The starting design was a 118-residue nanobody set against a SnoaL-like domain-containing protein from Actinomycetota. A structure prediction model produced all the poses and binding outcomes described here, and none was measured.

Target sequence: MGSDDVETVRSIYEAFARGDVDAVFAAMVDDIEWDESPGMPYGGVYHGREEIVSKVFGPILTDVDGFTAEPDEILPLGEDRVFAQGRHGGRGARGPVDARFVHLWTVRDGKVTRYQQLADTQRFREAVGR

Starting design: QVQLVESGGGLVQPGGSLRLSCVASGFTYGFSVMNWFRQAPGKEREFVAGVVIDDDFTYYADSVKGRFTVSRDDAKNTVYLQMNSLKPEDTGVYYCKRSSIGSRRPLWGQGTQVTVSS

Predicted complex (target, then binder):
Amino acid sequence: MGSDDVETVRSIYEAFARGDVDAVFAAMVDDIEWDESPGMPYGGVYHGREEIVSKVFGPILTDVDGFTAEPDEILPLGEDRVFAQGRHGGRGARGPVDARFVHLWTVRDGKVTRYQQLADTQRFREAVGR
Amino acid sequence: QVQLVESGGGLVQPGGSLRLSCVASGFTYGFSVMNWFRQAPGKEREFVAGVVIDDDFTYYADSVKGRFTVSRDDAKNTVYLQMNSLKPEDTGVYYCKRSSIGSRRPLWGQGTQVTVSS
Repeated sequence: MGSDDVETVRSIYEAFARGDVDAVFAAMVDDIEWDESPGMPYGGVYHGREEIVSKVFGPILTDVDGFTAEPDEILPLGEDRVFAQGRHGGRGARGPVDARFVHLWTVRDGKVTRYQQLADTQRFREAVGR
Repeated sequence: QVQLVESGGGLVQPGGSLRLSCVASGFTYGFSVMNWFRQAPGKEREFVAGVVIDDDFTYYADSVKGRFTVSRDDAKNTVYLQMNSLKPEDTGVYYCKRSSIGSRRPLWGQGTQVTVSS
């Protein structure tokens, strides 16, 4: 249970790193809740692929060249959650992103139902200039 | 190797129209966007409009909403920018840019000049 959920989350980071967004969403329920830190340019709570792609992924790719989300640790957190911490990379119009993150993943029946990002919003905003 | 080539620029009178093309030669994997940027002399390059390739969502800078439209012809590996109701402030070099998750560097075209003048 716990190690399976960690591997599910690890596979999401690996899929994202290679740009396989179809595989990312295949690991999630259709109405996935995606909670971006309010202080990010993309801050808000989004539901489902259409909102996440249009409000988060698209804008990030417009703002940041070479955007990455690289976990340093992925650990079980209770029965149905996974904790991850790591670093965002890439370069915005005003400099390198180089912002740390924490992600909290909720996994039920082998699928992610909720994602929450806590991030160094100041470094991110300074890099993108907005 | 993937290359982007813009075309369709030119001299046009205010109120006129132009359609720019961005043809990609080669193939890129992964989730990506194709954006149009423009740069007037002495100014910074600015975002104009774009499309999320995988999900086909278009988006626009406020200064061009209602006047410019992004469209695609996937069989020709081409993204278009239809520019209507052109104004002198639309003058500049227009660049297409492709950005992908998993790629360290975006691809830029060489640019095409658009001049809106009497």

Residues are numbered sequentially along each chain, without an antibody numbering scheme. In the starting pose, Phe31 of the binder's CDR1 lay against target Val21, Val53, Phe57 and Leu61, and its backbone hydrogen-bonded to that of target Gly19. From CDR3, Ile101 met target Phe16, Gly19 and Leu61. Binder Asn35 and Tyr59 hydrogen-bonded to target Thr62, while binder Glu44, Asp55 and Lys97 formed salt bridges with target Arg94, Arg49 and Asp65, respectively.

Each trial mutated the working design, meaning the best binder so far, and was compared with it.

## Trial 1: position 56

The mutation p.Asp56Ser replaced a CDR2 aspartate that had no stable contact with the target. The variant ranked about level with the working design and was not kept. Ser56 found no partner either, which probably explains why losing the charge mattered little.

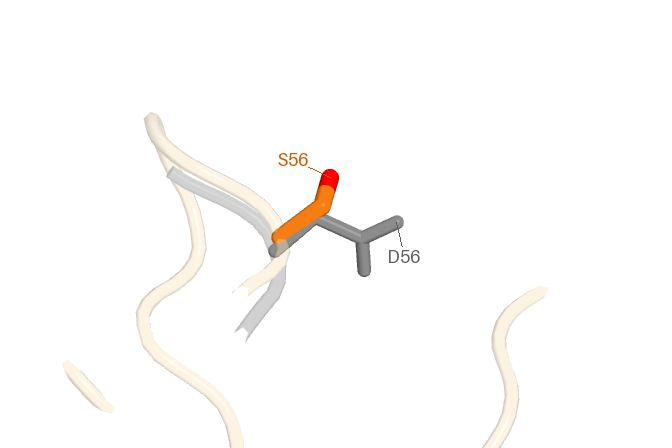
The site of p.Asp56Ser, with the old side chain in gray and the new in orange; target residues, blue in close-ups, are too distant to be drawn here. Throughout, dashed lines are the polar contacts of just the one model drawn; the description keeps to bonds found in a majority of the models.

## Trial 2: positions 30, 57 and 101

Before p.Gly30Pro + p.Phe57Tyr + p.Ile101Leu, the glycine grazed target Arg18 and Gly19, the phenylalanine rested on target Ser54, and the isoleucine met target Phe16, Gly19 and Leu61. The set was predicted to be tolerated, with no clear gain, and was not adopted.

Binder Tyr57 and Leu101 kept their predecessors' partners, and Pro30 settled on target Gly19. Elsewhere some packing shifted, and the salt bridge to target Arg49 disappeared. Gains and losses may have cancelled.

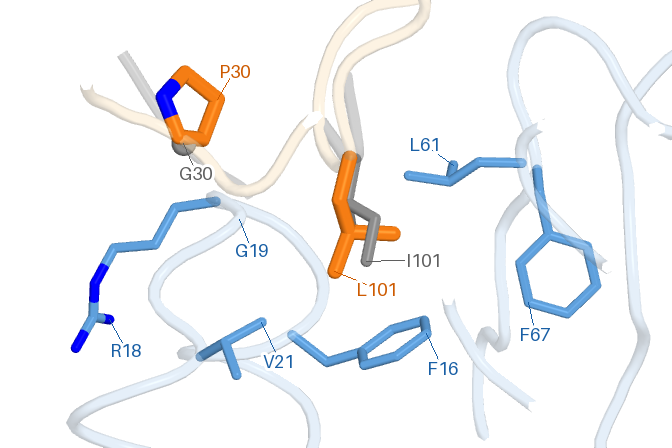
The mutations p.Gly30Pro + p.Ile101Leu beside target Phe16, Arg18, Gly19 and Leu61.

## Trial 3: positions 31, 55 and 102

In p.Phe31Thr + p.Asp55Met + p.Gly102Trp, the residues replaced were the ring on the target's hydrophobic patch, the partner of target Arg49, and a glycine brushing target Ala17. The variant ranked far lower. The model could not place it reliably, so there were no new contacts to interpret. Losing both aromatic packing and a salt bridge is a plausible cause, though the bulky tryptophan may also have contributed.

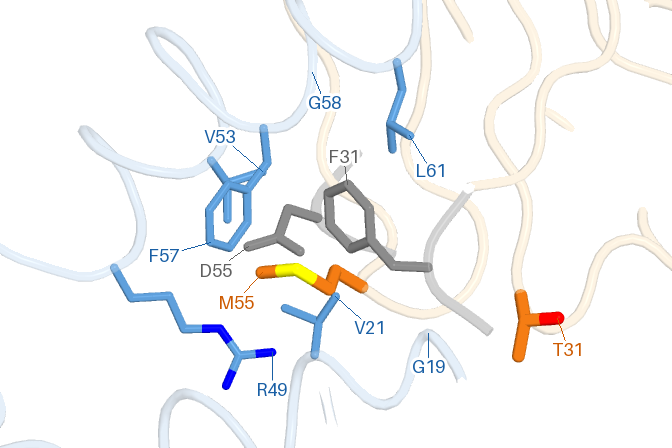
The sites of p.Phe31Thr + p.Asp55Met, with target Val21, Arg49, Val53, Phe57 and Leu61.

## Trial 4: position 54

Binder Asp54, changed by p.Asp54Leu, sat in CDR2 without a lasting target contact. The result was a predicted loss. Leu54 only skimmed target Asp22 and Arg49. A nonpolar side chain offers these charged residues little, and the aspartate may have helped shape its loop, but the contacts did not settle the cause.

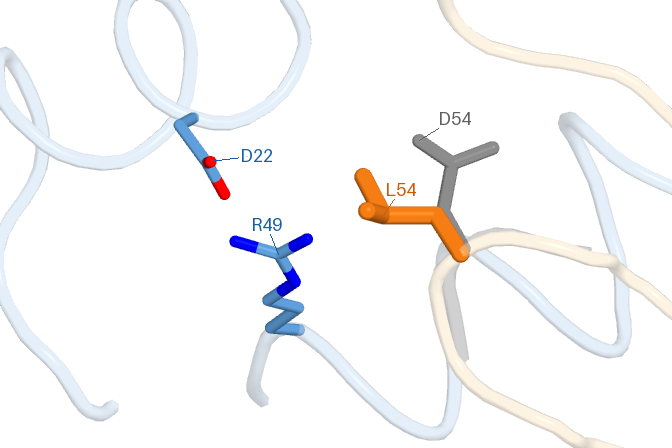
The mutation p.Asp54Leu near target Asp22 and Arg49.

## Trial 5: positions 31 and 101

The pair p.Phe31Leu + p.Ile101Ala altered the two side chains that together covered target Phe16, Val21, Val53, Phe57 and Leu61. This variant was predicted to bind worse. Binder Leu31 kept the backbone hydrogen bond but no longer reached target Val53, and Ala101 retained only target Leu61. Smaller side chains probably covered the patch less fully, although the cost could not be divided between them.

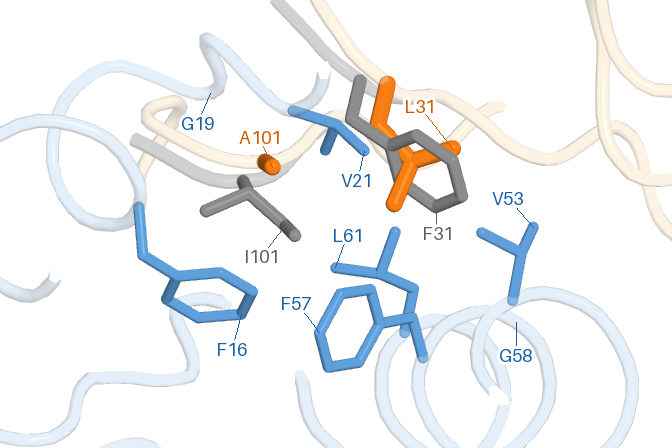
The mutations p.Phe31Leu + p.Ile101Ala among target Phe16, Val21, Val53, Phe57 and Leu61.

## Trial 6: positions 32, 35 and 55

The set p.Ser32Arg + p.Asn35Ala + p.Asp55Tyr replaced a serine at the edge of target Leu61, the asparagine bonded to target Thr62, and the aspartate paired with target Arg49. A large predicted loss followed.

Binder Arg32 had no stable partner, and Ala35 scarcely reached target Thr62. Binder Tyr55 hydrogen-bonded to target Arg49 and lay along Glu50 and Val53 of the same helix. These and other new contacts may have been poor compensation for the asparagine's hydrogen bond and the salt bridge.

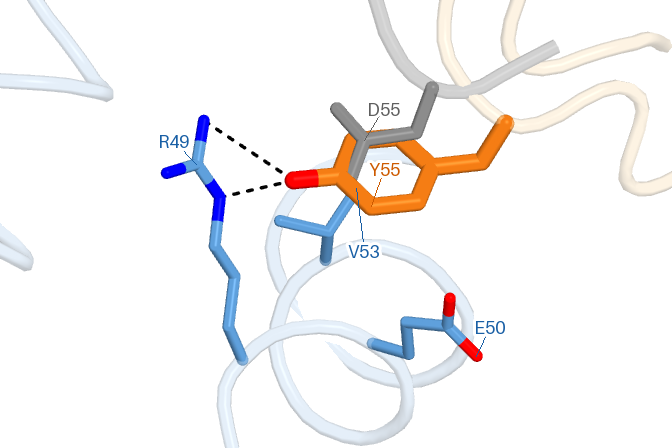
The mutation p.Asp55Tyr with target Arg49, Glu50 and Val53.

## Trial 7: positions 32, 33 and 103

Before p.Ser32Thr + p.Val33Leu + p.Ser103Ala, the valine packed against target Leu61, and the serines lightly touched target Leu61 and Gly66, respectively. The combination ranked lower. Binder Leu33 spread across target Gly58, Leu61 and Thr62, Thr32 had no steady partner, and Ala103 stayed near target Gly66. The contacts did not explain the loss.

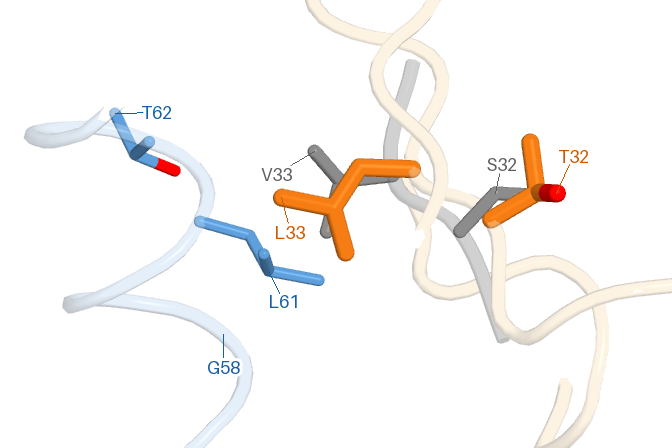
The mutations p.Ser32Thr + p.Val33Leu beside target Gly58, Leu61 and Thr62.

## Trial 8: position 99

The single mutation p.Ser99Ile changed a CDR3 serine in marginal contact with target Leu61 and Asp65. It was predicted to be severely damaging. Ile99 did pack against target Leu61, but it may have been too bulky for the space, or too nonpolar for a site so near target Asp65.

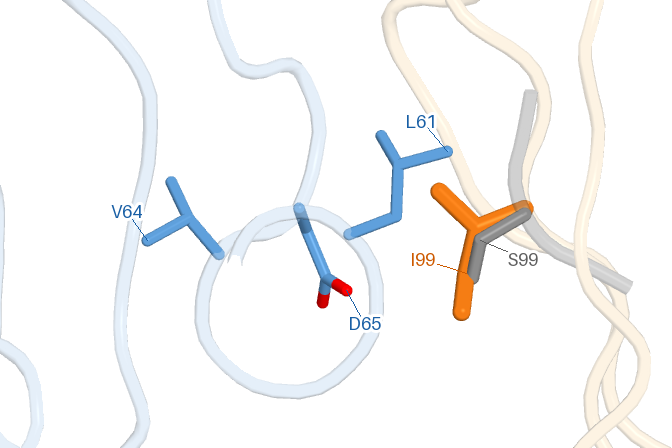
The mutation p.Ser99Ile with target Leu61, Val64 and Asp65.

## Trial 9: positions 55 and 102

With p.Asp55Trp + p.Gly102Tyr, aromatic residues replaced the aspartate on target Arg49 and Val53 and the glycine near target Ala17. The variant was predicted to bind far worse.

Binder Trp55 lay against target Val21, Phe25, Arg49 and Val53. Binder Tyr102 packed against target Ala17, Thr68 and Glu70 and hydrogen-bonded to the target backbone at Phe67 and Ala69. However, the salt bridge was gone, and binder Ile101 left target Gly19. Lost charge pairing or a strained CDR3 may have outweighed the wider footprint.

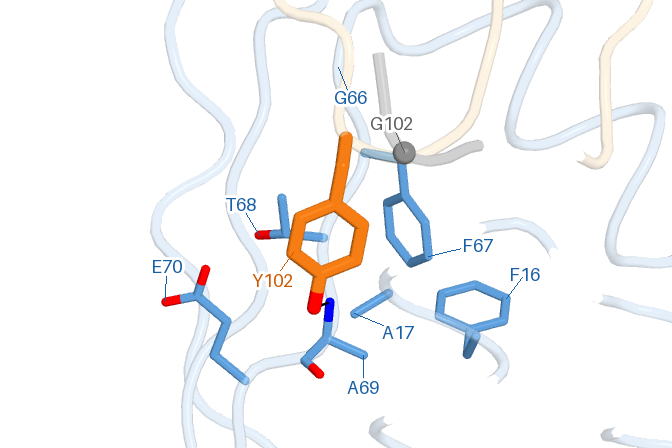
The mutation p.Gly102Tyr beside target Ala17, Phe67, Thr68, Ala69 and Glu70.

## Trial 10: positions 55, 101 and 105

The set p.Asp55Glu + p.Ile101Leu + p.Arg105Glu changed the partner of target Arg49, the isoleucine on target Phe16, Gly19 and Leu61, and a CDR3 arginine with no stable contact. It ranked higher and became the working design.

Binder Glu55 and Leu101 preserved the earlier contacts. Binder Glu105 formed a new salt bridge with target Arg91, which also hydrogen-bonded to the backbone of binder Arg104. The charge reversal is an appealing explanation because it put an acid opposite a basic residue, but it was not tested alone.

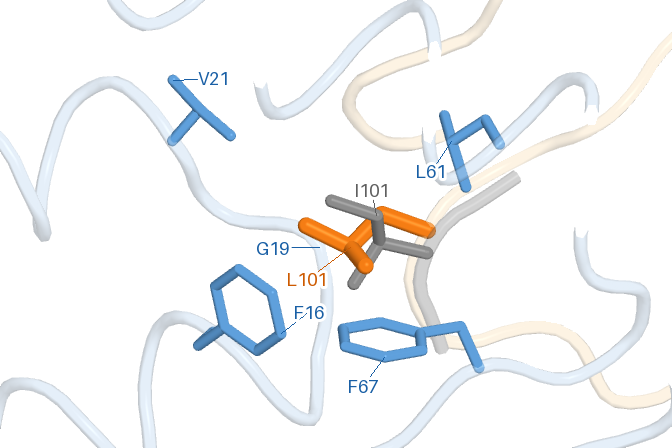
The mutation p.Ile101Leu among target Phe16, Gly19, Val21, Leu61 and Phe67.

## Trial 11: position 99

Binder Ser99 was now packed against target Leu61, and p.Ser99Thr added a methyl group to it. This gave a predicted gain and was carried forward. Thr99 kept the same partner, while binder Arg104 eased away from the like charge of target Arg91 and binder Val52 left target Val53. Unlike the isoleucine tried in the earlier background, threonine adds little bulk and retains a hydroxyl, which may suit this partly polar site.

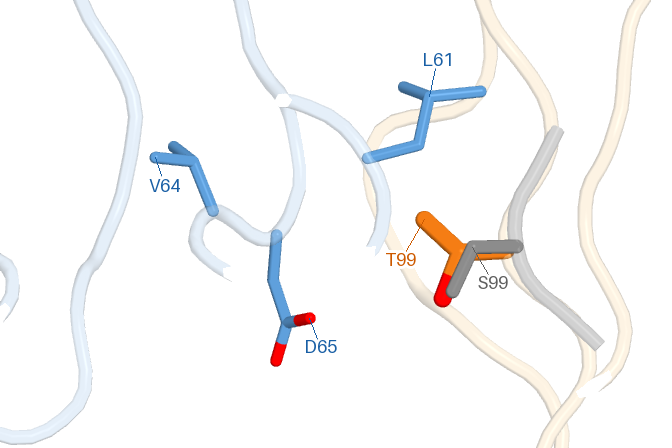
The mutation p.Ser99Thr with target Leu61, Val64 and Asp65.

## Trial 12: positions 30 and 57

The pair p.Gly30Leu + p.Phe57Gly added a side chain where glycine had grazed target Gly19 and removed the ring resting on target Ser54. It was predicted to be advantageous, and both mutations entered the working design.

Binder Leu30 packed against target Gly19, while Gly57 hardly touched target Ser54. Binder Tyr59 switched its hydrogen bond from target Thr62 to the backbone of target Ser54, perhaps using space the ring had vacated. Either change could have driven the gain, which came even though binder Glu55 and Asp56 approached the like charges of target Asp22 and Glu50.

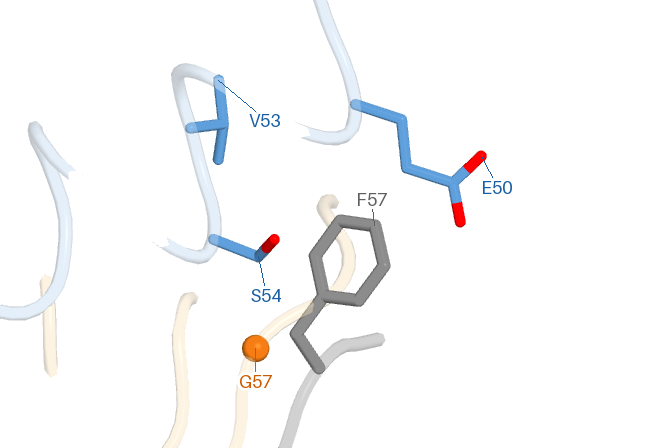
The mutation p.Phe57Gly beside target Glu50, Val53 and Ser54.

## Trial 13: positions 59 and 99

Before p.Tyr59Leu + p.Thr99Asp, the tyrosine bonded to target Ser54 and lay along target Gly58 and Pro59, and the threonine met target Leu61. The variant ranked far lower, and no dependable pose emerged. Leucine cannot make the tyrosine's hydrogen bond, and the new aspartate might be repelled by target Asp65. Either or both could have been responsible.

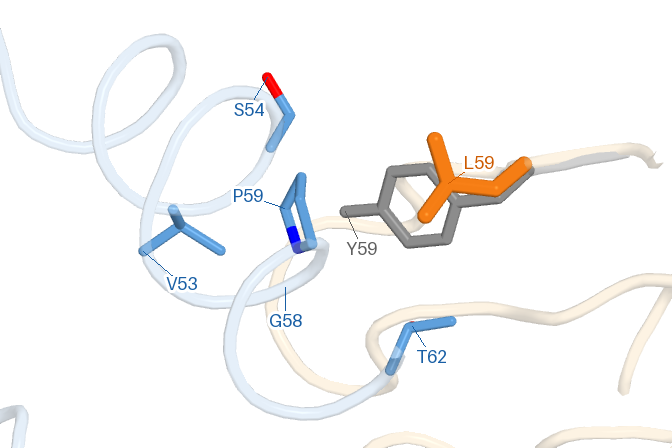
The mutation p.Tyr59Leu, laid onto the earlier design's pose, with target Ser54, Gly58, Pro59 and Thr62.

## Trial 14: position 57

The mutation p.Gly57Ser gave a small side chain to the glycine skimming target Ser54. The model predicted worse binding. Binder Ser57 packed against that serine, and binder Tyr59 returned to target Thr62. The like-charge approaches in CDR2 also vanished, which suggests that they mattered less than the tyrosine's placement or glycine's backbone freedom.

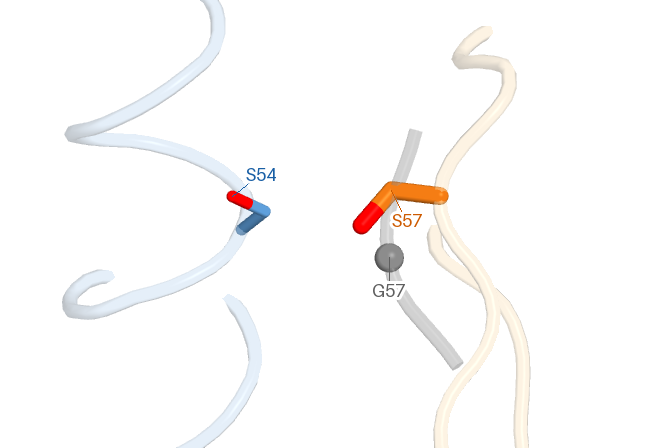
The mutation p.Gly57Ser next to target Ser54.

## Trial 15: positions 59, 101 and 105

In p.Tyr59His + p.Leu101Ile + p.Glu105Lys, the residues replaced were the tyrosine bonded to target Ser54, the leucine on the hydrophobic patch, and the glutamate paired with target Arg91. The predicted loss was large.

Binder His59 bonded to target Thr62 instead, and Ile101 kept the leucine's partners. Binder Lys105 made no stable contact, and target Arg91 lost both its salt bridge and its bond to the binder backbone. The contacts point toward positions 59 and 105, though neither was isolated.

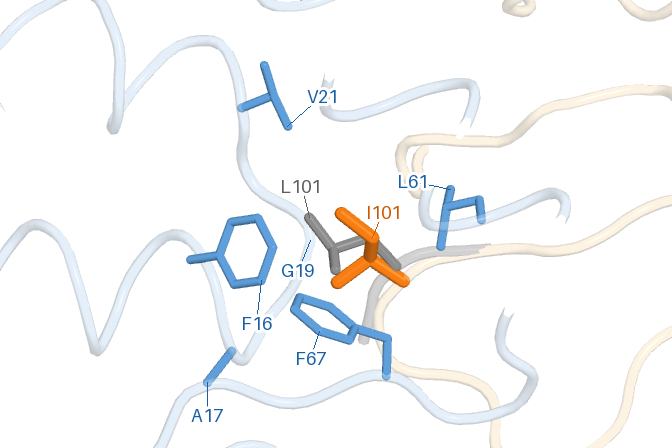
The mutation p.Leu101Ile among target Phe16, Ala17, Gly19 and Leu61.

## Trial 16: positions 35, 56 and 97

The set p.Asn35Ser + p.Asp56Arg + p.Lys97Arg altered the hydrogen-bond partner of target Thr62, an acid lying against target Glu50, and the lysine paired with target Asp65. It was predicted to be strongly damaging.

Binder Ser35 scarcely reached target Thr62, and Arg56 touched target Glu50 without forming a salt bridge. Binder Arg97 kept its bridge and added bonds to the target backbone at Leu61 and Thr62, but binder Glu105 parted from target Arg91. The lost polar pairings may have counted for more than the new ones.

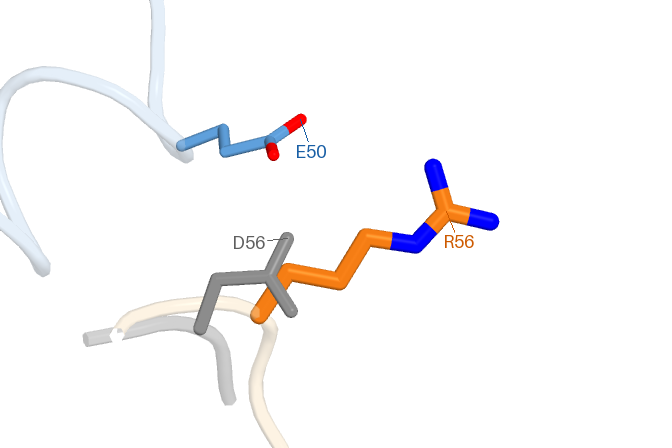
The mutation p.Asp56Arg next to target Glu50.

## Trial 17: positions 31 and 56

The pair p.Phe31Tyr + p.Asp56Leu added a hydroxyl to the ring on the hydrophobic patch and replaced the acid beside target Glu50. This variant ranked far lower.

Binder Tyr31 kept target Val21 and Leu61 but lost target Val53, Phe57 and the backbone bond to Gly19. Binder Leu56 stayed on target Glu50, while Leu30 lost its packing and Tyr59 switched back to target Thr62. A hydroxyl poorly suited to the nonpolar patch may have displaced CDR1, although the second mutation could have contributed.

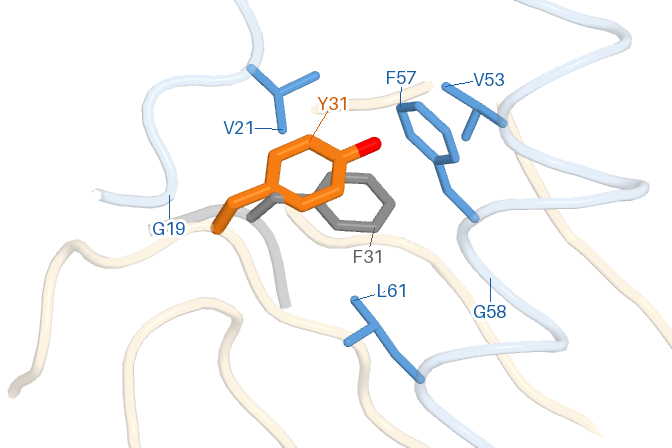
The mutation p.Phe31Tyr among target Gly19, Val21, Val53, Phe57 and Leu61.

## The final design

The best design overall was the working design from trial 12, carrying p.Gly30Leu + p.Asp55Glu + p.Phe57Gly + p.Ser99Thr + p.Ile101Leu + p.Arg105Glu. It ranked far higher than the start, and its interface was predicted with confidence.

Final sequence: QVQLVESGGGLVQPGGSLRLSCVASGFTYLFSVMNWFRQAPGKEREFVAGVVIDEDGTYYADSVKGRFTVSRDDAKNTVYLQMNSLKPEDTGVYYCKRTSLGSREPLWGQGTQVTVSS

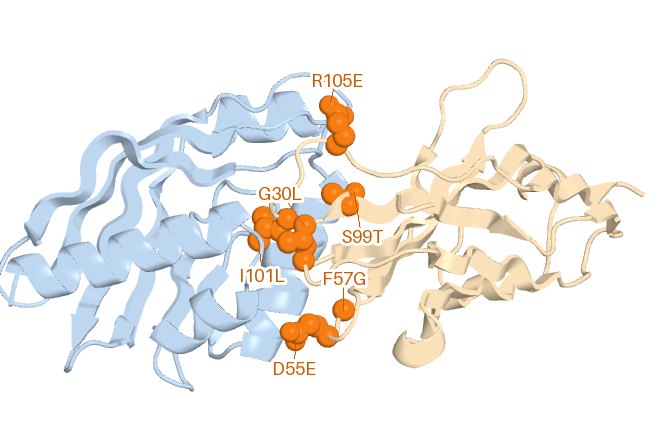
The whole final complex, with the target in pale blue, the binder in pale orange, and side chains that differ from the start as orange spheres.

## What this target wants from a binder

The predictions favored hydrophobic cover over target Phe16, Val21, Val53, Phe57 and Leu61, supplied by phenylalanine at binder position 31 and leucine or isoleucine at 101. Nearby, they preferred a small hydroxyl-bearing residue at binder position 99, with threonine ahead of serine. They also favored binder Asn35 bonded to target Thr62, and binder Tyr59 bonded to the backbone of target Ser54, with glycine ahead of serine at binder position 57. Binder Leu30 added packing on target Gly19, though its separate value was untested.

Around this core, the favored designs matched the target's charges: an acid at binder position 55 for target Arg49, Lys97 for target Asp65, and Glu105 for target Arg91.

The clearest changes to avoid, each predicted to be damaging alone, were leucine at binder position 54, serine in place of Gly57, and isoleucine at 99. Combinations that replaced binder Phe31, Asn35 or Tyr59, or put aromatic residues at 55 or 102, also ranked lower, although the blame there could not be assigned to one mutation. Several of those variants gained contacts, so a larger footprint was a poor guide to predicted binding when it cost an existing hydrogen bond or salt bridge.